Changing a minibinder against methylmalonyl-CoA mutase

Target, methylmalonyl-CoA mutase (possibly one domain of it): MSEDSTRNVRCLVAKVGLDGHDRGAHVITRAFRDAGFEVIYSGLHKAPDEIVQAAVQEDVDVLGISILSGAHNTLVPKIIEGLAEYDAAEDTLVIVGGIIPDEDRADLEAAGVDAIFGPGTPMADTISFIESNAPHRD

Starting binder: SRLTEREWRVADELYRRYEALFVRAFSIVNRPEKFTEGEKVAVARELVRALTPEQLRIFVKFMRRIFGEDADEFLRILEEEARRQ

Here is the predicted structure of the unmutated complex.
Amino acid sequence: MSEDSTRNVRCLVAKVGLDGHDRGAHVITRAFRDAGFEVIYSGLHKAPDEIVQAAVQEDVDVLGISILSGAHNTLVPKIIEGLAEYDAAEDTLVIVGGIIPDEDRADLEAAGVDAIFGPGTPMADTISFIESNAPHRD
Amino acid sequence: SRLTEREWRVADELYRRYEALFVRAFSIVNRPEKFTEGEKVAVARELVRALTPEQLRIFVKFMRRIFGEDADEFLRILEEEARRQ
């Protein structure tokens, strides 16, 4: 029974903006699917408002954000504020992947980011975090 | 305003070609208090030298779409440097 609960977790893997170093988004999408999550990939060339709309329309449990280098303090709060406008912020586990300076982590967490994973984080750690923390639907 | 698919592809090509310069521009918009006015102008000047007028127009459009009003100060500096050319 507990093994089947991970099959109900719906994730949006989101890439904001440009098609830069995108080796991770497809790898993450595949790894999450192999773990048993339902995964939606945002596609390329999405602005923050489009990511919010996709997350709300698909009623996702988890939003994984791959952010442009140097843009996290601006773009991540815009997305979280957008989720809050749809009353979705507390129902959505928000994780951010990328290079985030230590000095910025506390502000992002205060804004509503649930976890920040750097480039060297094992995929299993990210998956375990989701398994432990994804919102309970029932 | 929205970018066309051609404009997005141009922005992607520019980002791949000038990645370090784009990241410096993003960093200025992300944490403007960490940069002097001279540093912001230097990055704007490098962008003006590297990009054609059409490419610069697309860059400005991209920055406004992604960062909204947070890009306004840097884009004002960029447009001012573009007029000096």
């Amino acid at each position: 029974m507990s093994e089947d609960s991970t099959r109900n977790v719906r994730c949006l893997v989101a890439k904001v903006g440009l098609d830069g170093h995108d080796r991770g988004a497809h790898v993450i999408t595949r790894a999450f699917r192999d773990a048993g999550f339902e995964v939606i990939y945002s596609g390329l060339h999405k602005a923050p408002d489009e990511i919010v709309q996709a997350a709300v329309q698909e009623d996702v449990d988890v939003l994984g954000i791959s952010i442009l280098s140097g843009a996290h303090n601006t773009l991540v709060p815009k997305i979280i504020e957008g989720l809050a406008e749809y009353d979705a912020a507390e129902d959505t586990l928000v994780i951010v992947g990328g290079i985030i300076p230590d000095e910025d982590r506390a502000d992002l967490e205060a804004a509503g980011v649930d976890a920040i994973f750097g480039p060297g984080t094992p995929m299993a750690d990210t998956i375990s975090f989701i398994e432990s923390n994804a919102p309970h639907r029932d | 305003s929205r970018l066309t698919e051609r404009e997005w592809r141009v922005a992607d090509e520019l980002y791949r070609r000038y990645e370090a310069l784009f990241v410096r521009a993003f960093s200025i918009v992300n944490r403007p208090e960490k940069f002097t006015e001279g540093e912001k102008v230097a990055v704007a000047r490098e962008l003006v030298r590297a990009l054609t007028p059409e490419q610069l127009r697309i860059f400005v459009k991209f920055m406004r779409r992604i960062f909204g009003e947070d890009a306004d100060e840097f884009l004002r500096i960029l447009e001012e440097e573009a007029r000096r050319q």

All structures and effects on binding described here come from computer prediction, not from laboratory measurement.

Problem 1. The starting binder is the first working design. What does F26Y, in its helix 2, do?

Solution. The predicted effect is strongly negative, and the change is dropped. F26 rests against target L68, whereas the variant has no reliable bound arrangement. Tyrosine adds only a hydroxyl, so this spot probably suits a wholly nonpolar ring.

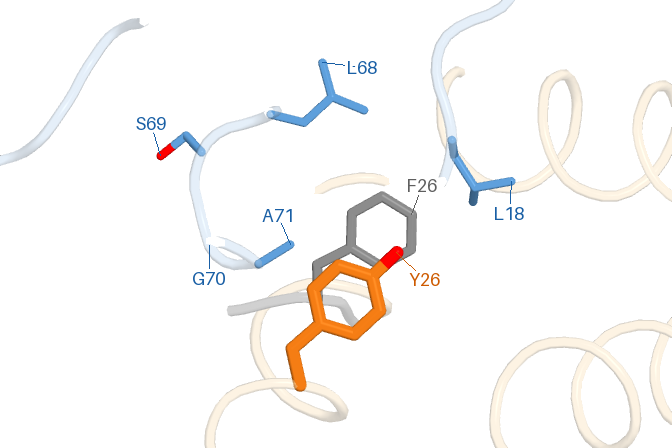
F26Y beside target L18, L68 and S69 to A71, with the old side chain gray, the new one orange and target residues blue. Dashes in these pictures mark polar contacts in a single prediction; the text counts only contacts that most of the models share.

Problem 2. How does a variant with E19S and V23I in helix 2 and F62V in helix 4 fare?

Solution. It scores far below the working design and cannot be placed with confidence. Originally, binder E19 grazes target H21, V23 lies against target S69, and F62 covers target L18. Shrinking the ring to valine may uncover that leucine, but the three effects cannot be separated.

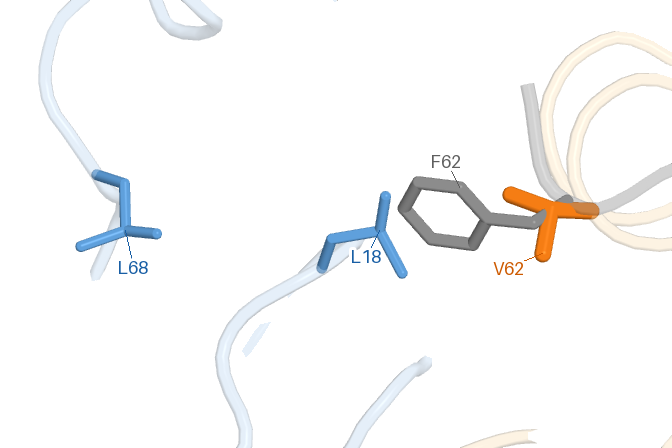
F62V with target L18 and L68.

Problem 3. What happens with K34R, in the binder loop after helix 2?

Solution. It is predicted to be harmless but no help, so K34 stays. The lysine only brushes target E103, while arginine forms a salt bridge with target D104. A charge pair at the edge of an interface may add little because it competes with water.

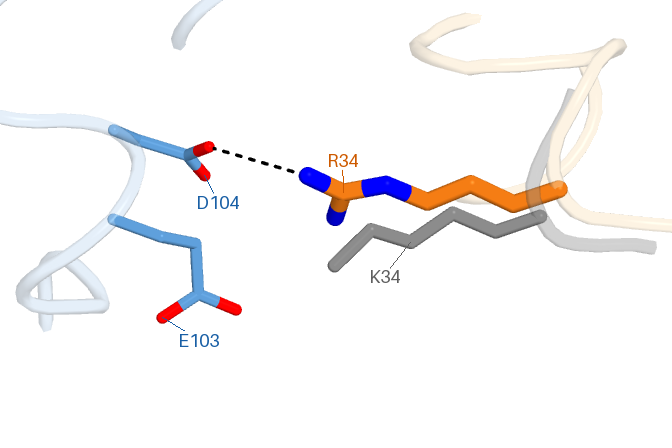
K34R with target E103 and D104.

Problem 4. What follows from R65D, a charge reversal in helix 4?

Solution. The variant comes out far behind in the prediction and is discarded. R65 lies on target A47 and forms salt bridges with target D49 and E50. With aspartate, no dependable complex emerges, plausibly because the short acid cannot replace those contacts and is repelled by the acidic patch.

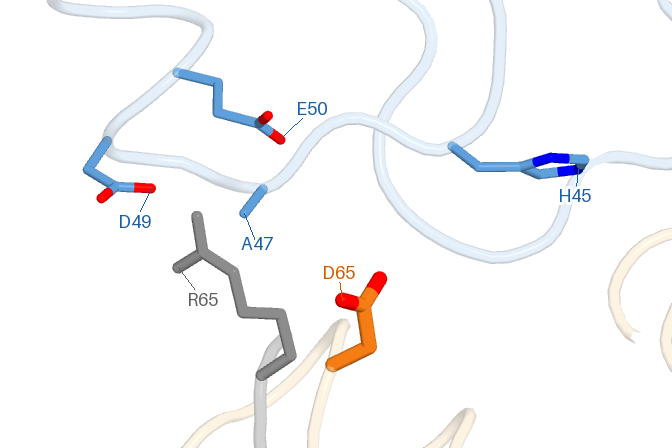
R65D with target H45, A47, D49 and E50.

Problem 5. What is the result of combining A11F in helix 1, I66Y in helix 4 and D70E in helix 5?

Solution. Together they are predicted to be very harmful, leaving the binder's position uncertain, and none is kept. In the working design, A11 skims target L18, I66 fits against target G17, A47 and L75, and D70 contacts target T74 and K78. Either new ring could crowd the interface, though neither is tested alone.

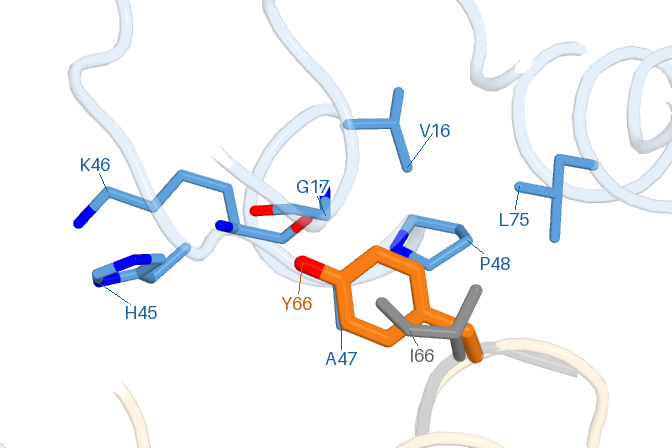
I66Y, with the variant superimposed on the working design's pose, near target V16, G17, A47, P48 and L75.

Problem 6. How do E5V in helix 1, E19Q in helix 2 and R65K in helix 4 perform together?

Solution. The predicted effect is sharply negative, with no trustworthy placement, so the working design stands. Binder E5 and E19 make only glancing contact with target H45 and H21, respectively, while R65 pairs with target D49 and E50. Lysine keeps the charge but lacks arginine's broad hydrogen-bonding tip. That could matter, although the other changes may share the blame.

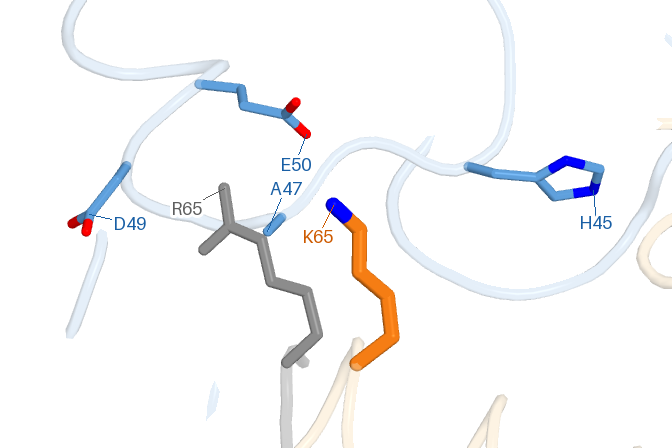
R65K with target H45, A47, D49 and E50.

Problem 7. What about D12L and Y15E in helix 1, with S27I in helix 2?

Solution. This variant scores well below the working design and yields no credible complex. D12 hydrogen-bonds to target H45 and the backbone of target D19, Y15 covers target L18 and L68, and S27 just reaches target G70. Leucine's side chain cannot make those bonds, and glutamate brings charge to a greasy surface, so either could contribute.

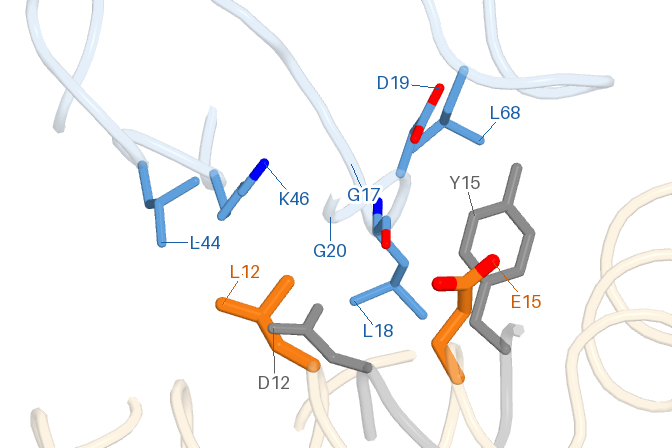
D12L and Y15E near target G17 to G20, K46 and L68.

Problem 8. How does F67Y, in helix 4, compare with the working design?

Solution. It comes out behind in the prediction, and F67 stays. Phenylalanine sits against target A71, T74 and L75. Tyrosine keeps T74 and L75 but loses A71, suggesting that the ring shifts to accommodate its hydroxyl.

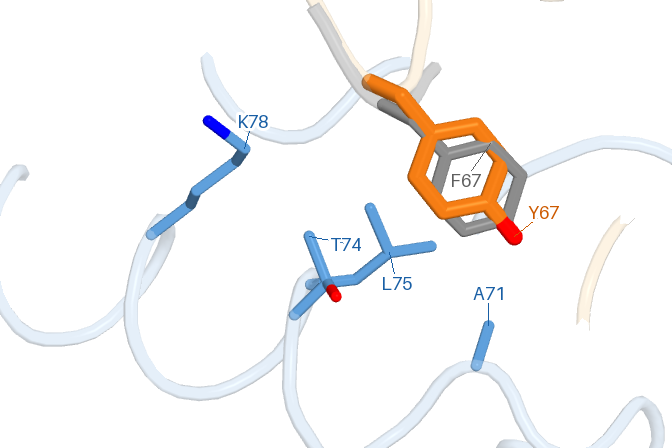
F67Y with target A71, T74, L75 and K78.

Problem 9. What do R6Y in helix 1, I66M in helix 4 and R84L in helix 5 do together?

Solution. The predicted effect is positive, and this variant becomes the working design. M66 keeps isoleucine's contacts with target G17, A47 and L75 and adds target V16 and P48. Binder positions 6 and 84 have no consistent target contact before or after. A flexible, unbranched methionine may fill the hollow better, but the credit belongs to the three changes as a group.

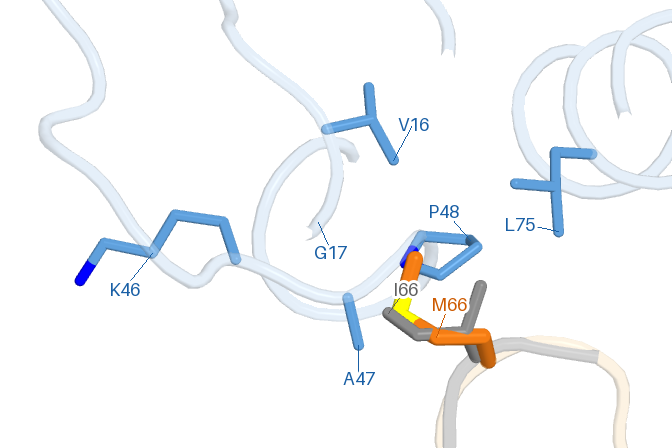
I66M with target V16, G17, A47, P48 and L75.

Problem 10. How does this design respond to D12A and Y15L in helix 1, plus F26H in helix 2?

Solution. The set is predicted to be severely harmful and is rejected, with no convincing bound structure. Beforehand, D12 hydrogen-bonds to target H45 and the D19 backbone, despite lying near D19's like charge. Y15 contacts target L18, G20 and L68, and F26 also meets L68. Lost hydrogen bonds and poorer nonpolar cover could both be responsible.

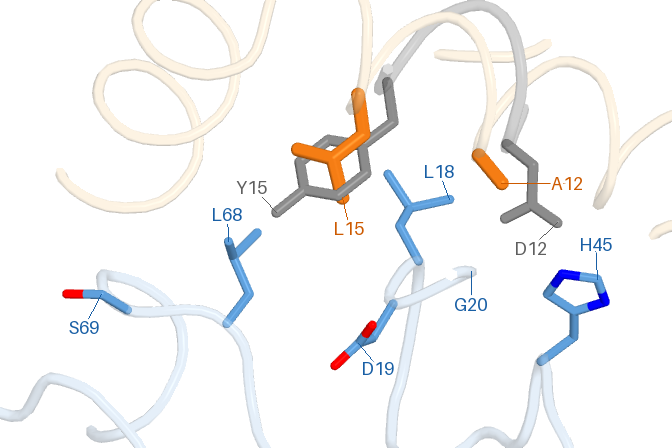
Y15L and D12A with target L18 to G20, H45, L68 and S69.

Problem 11. What does the loop change K34R do in the current background?

Solution. It scores level with the working design and is not adopted. K34 now has a salt bridge with target E103, which arginine exchanges for one with target D104. Elsewhere, binder R16 gains a hydrogen bond to target H21. The two basic side chains seem interchangeable here.

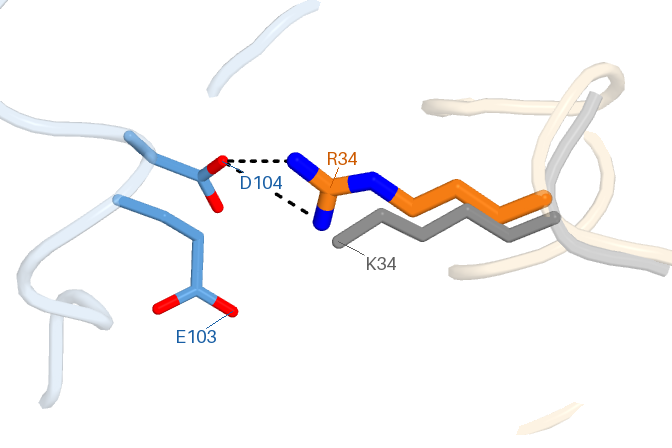
K34R beside the target's E103 and D104.

Problem 12. How does F26Y, in helix 2, fare in the design that carries M66?

Solution. Its predicted effect is negative, so F26 remains. The ring leaves target L68 for target G70 and A71. Binder A11 and F22 gain contact with target L18, and D12 bonds to the target G20 backbone and no longer sits near the charge of target D19. However, W8 loses target G17 and V23 loses target S69. The hydroxyl appears to force a less favorable seating.

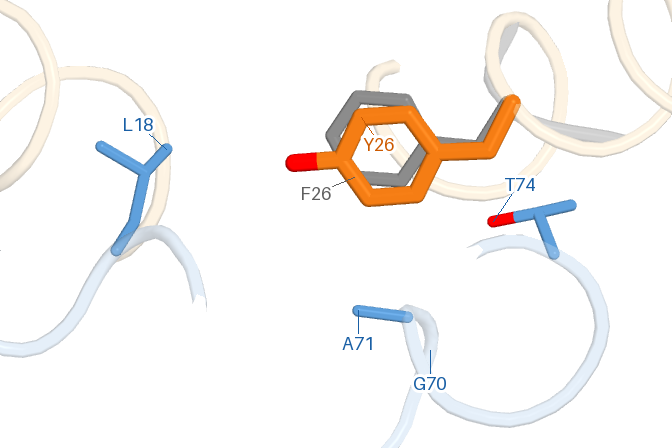
F26Y, with the earlier binder superimposed on the new pose, near target L18, G70, A71 and T74.

Problem 13. What does D70E, in helix 5, do alone?

Solution. The change is predicted to be neutral, and D70 is retained. Both acids lie against target T74 and form a salt bridge with target K78, whose flexible side chain can presumably meet either length. This suggests that the new rings were the likelier trouble in Problem 5.

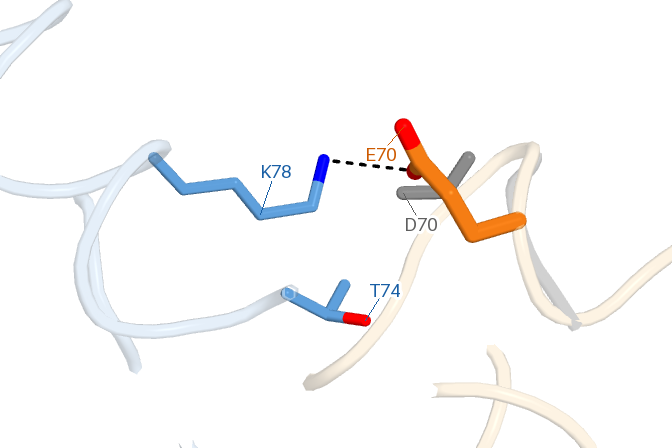
D70E with target T74 and K78.

Problem 14. What is the effect of F62L, in helix 4?

Solution. The variant scores below the working design and is set aside. Both side chains contact target L18, so the contacts alone do not explain the drop. Phenylalanine's larger surface may pack more fully, which would also fit the result for the variant containing F62V.

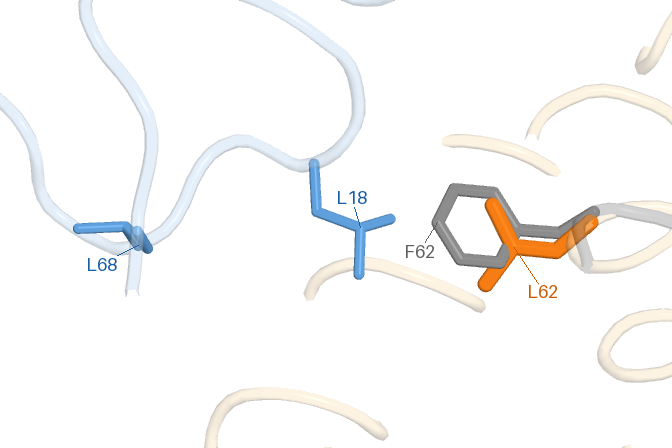
F62L with target L18 and L68.

Problem 15. What happens with N30D, in helix 2?

Solution. It comes out ahead in the prediction and joins the working design. Both residues sit against target G70, A71 and N73 and hydrogen-bond to the N73 and T74 backbone and the T74 side chain. Aspartate gives up a bond to the G70 backbone and gains one to the N73 side chain. N73 and T74 lie in the first turn of a target helix, where free backbone NH groups likely favor a negative charge.

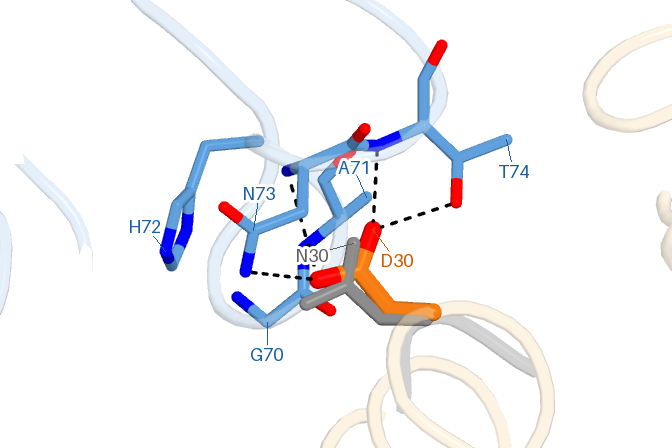
N30D with target G70, A71, H72, N73 and T74.

Problem 16. With D30 one helical turn away, how does F26Y perform?

Solution. It is predicted to be harmful and is left out. The ring trades target L68 for target G70, while binder F22 picks up target L18. Tyrosine falls behind in every background tried, which points to the value of a nonpolar ring on L68.

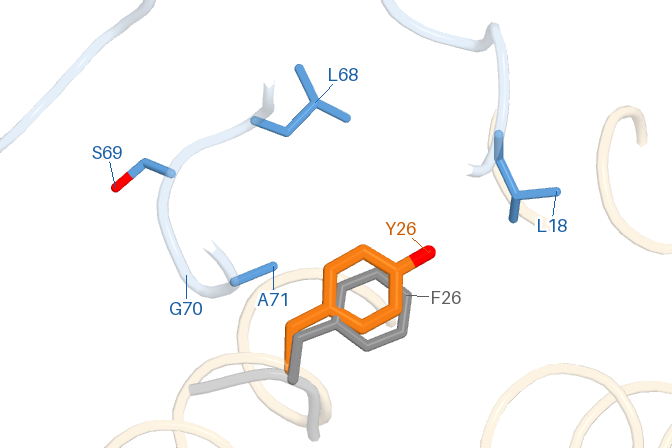
F26Y with target L18, L68, S69, G70 and A71.

Problem 17. What does R31H, in the loop after helix 2, do?

Solution. The predicted effect is negligible, and R31 stays. Arginine rests on target N73 and forms a salt bridge with target D104, whereas histidine only grazes N73. As at binder position 34, pairing with this acidic edge seems to count for little.

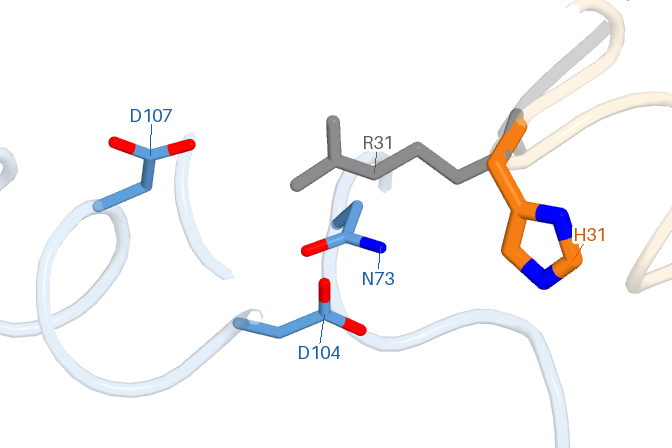
R31H with target N73, D104 and D107.

Problem 18. What comes of E19R, a charge reversal in helix 2?

Solution. The variant scores above the working design and replaces it. Glutamate makes faint contact with target H21, and arginine equally faint contact with target G20, so direct contacts do not account for the gain. A positive charge may suit the broadly acidic target, or it may steady the binder itself.

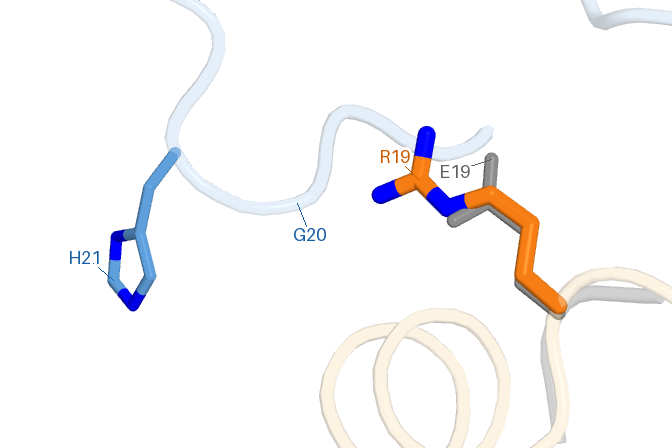
E19R with target G20 and H21.

Problem 19. How do R2N in the opening loop, D12Y in helix 1 and R31H in the loop after helix 2 fare together?

Solution. They come out far behind in the prediction, with no reliable docking, and are not kept. In the working design, R2 pairs with target E50, and R31 touches target N73 and pairs with D104 and D107. D12 lies on target L18 and hydrogen-bonds to target H45 and the D19 backbone. R31H alone made no real difference earlier, so suspicion falls on the bulky tyrosine or the loss of R2.

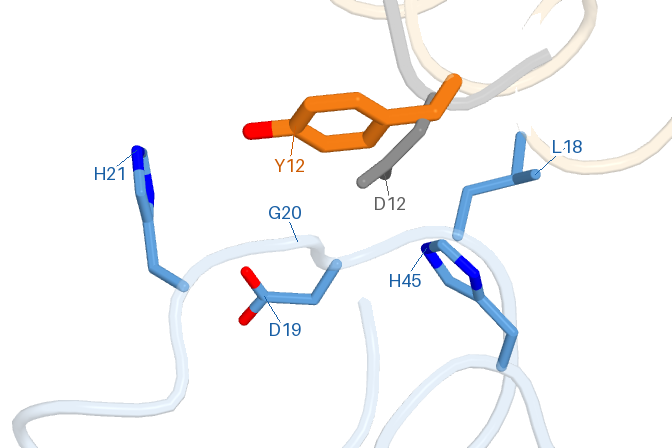
D12Y with target L18, D19, G20, H21 and H45.

The best design overall is the variant from Problem 18, carrying R6Y, E19R, N30D, I66M and R84L. It scores far above the starting binder, and its interface is predicted with confidence.

Final binder: SRLTEYEWRVADELYRRYRALFVRAFSIVDRPEKFTEGEKVAVARELVRALTPEQLRIFVKFMRRMFGEDADEFLRILEEEARLQ

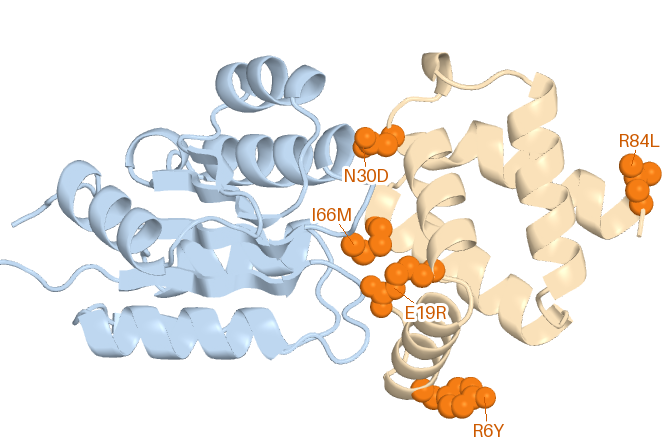
The whole final complex, with the target pale blue, the binder pale orange and side chains that differ from the start as orange spheres.

Against this target, the predictions favor a nonpolar core in which binder W8, Y15, F26 and F62 cover target L18 and L68, and F67 meets target A71, T74 and L75. Phenylalanine is preferred to tyrosine at binder positions 26 and 67, and to leucine at 62. Methionine at 66 reaches further across the target's V16 to P48 hollow than isoleucine does, though its predicted benefit is seen only alongside other changes.

Around that core, the predictions favor aspartate at binder position 30 to accept hydrogen bonds from target N73 and T74, arginine at 65 facing target D49 and E50, and arginine over glutamate at 19. Binder D12, bonded to target H45 and the D19 backbone, also looks worth keeping, since every variant that replaces it falls far behind, although always with other changes. The rim is more tolerant, accepting arginine or histidine at binder position 31, lysine or arginine at 34, and either acid at 70. The changes the predictions most clearly discourage are an acid at 65, a hydroxyl on the ring at 26 or 67, and a smaller side chain at 62.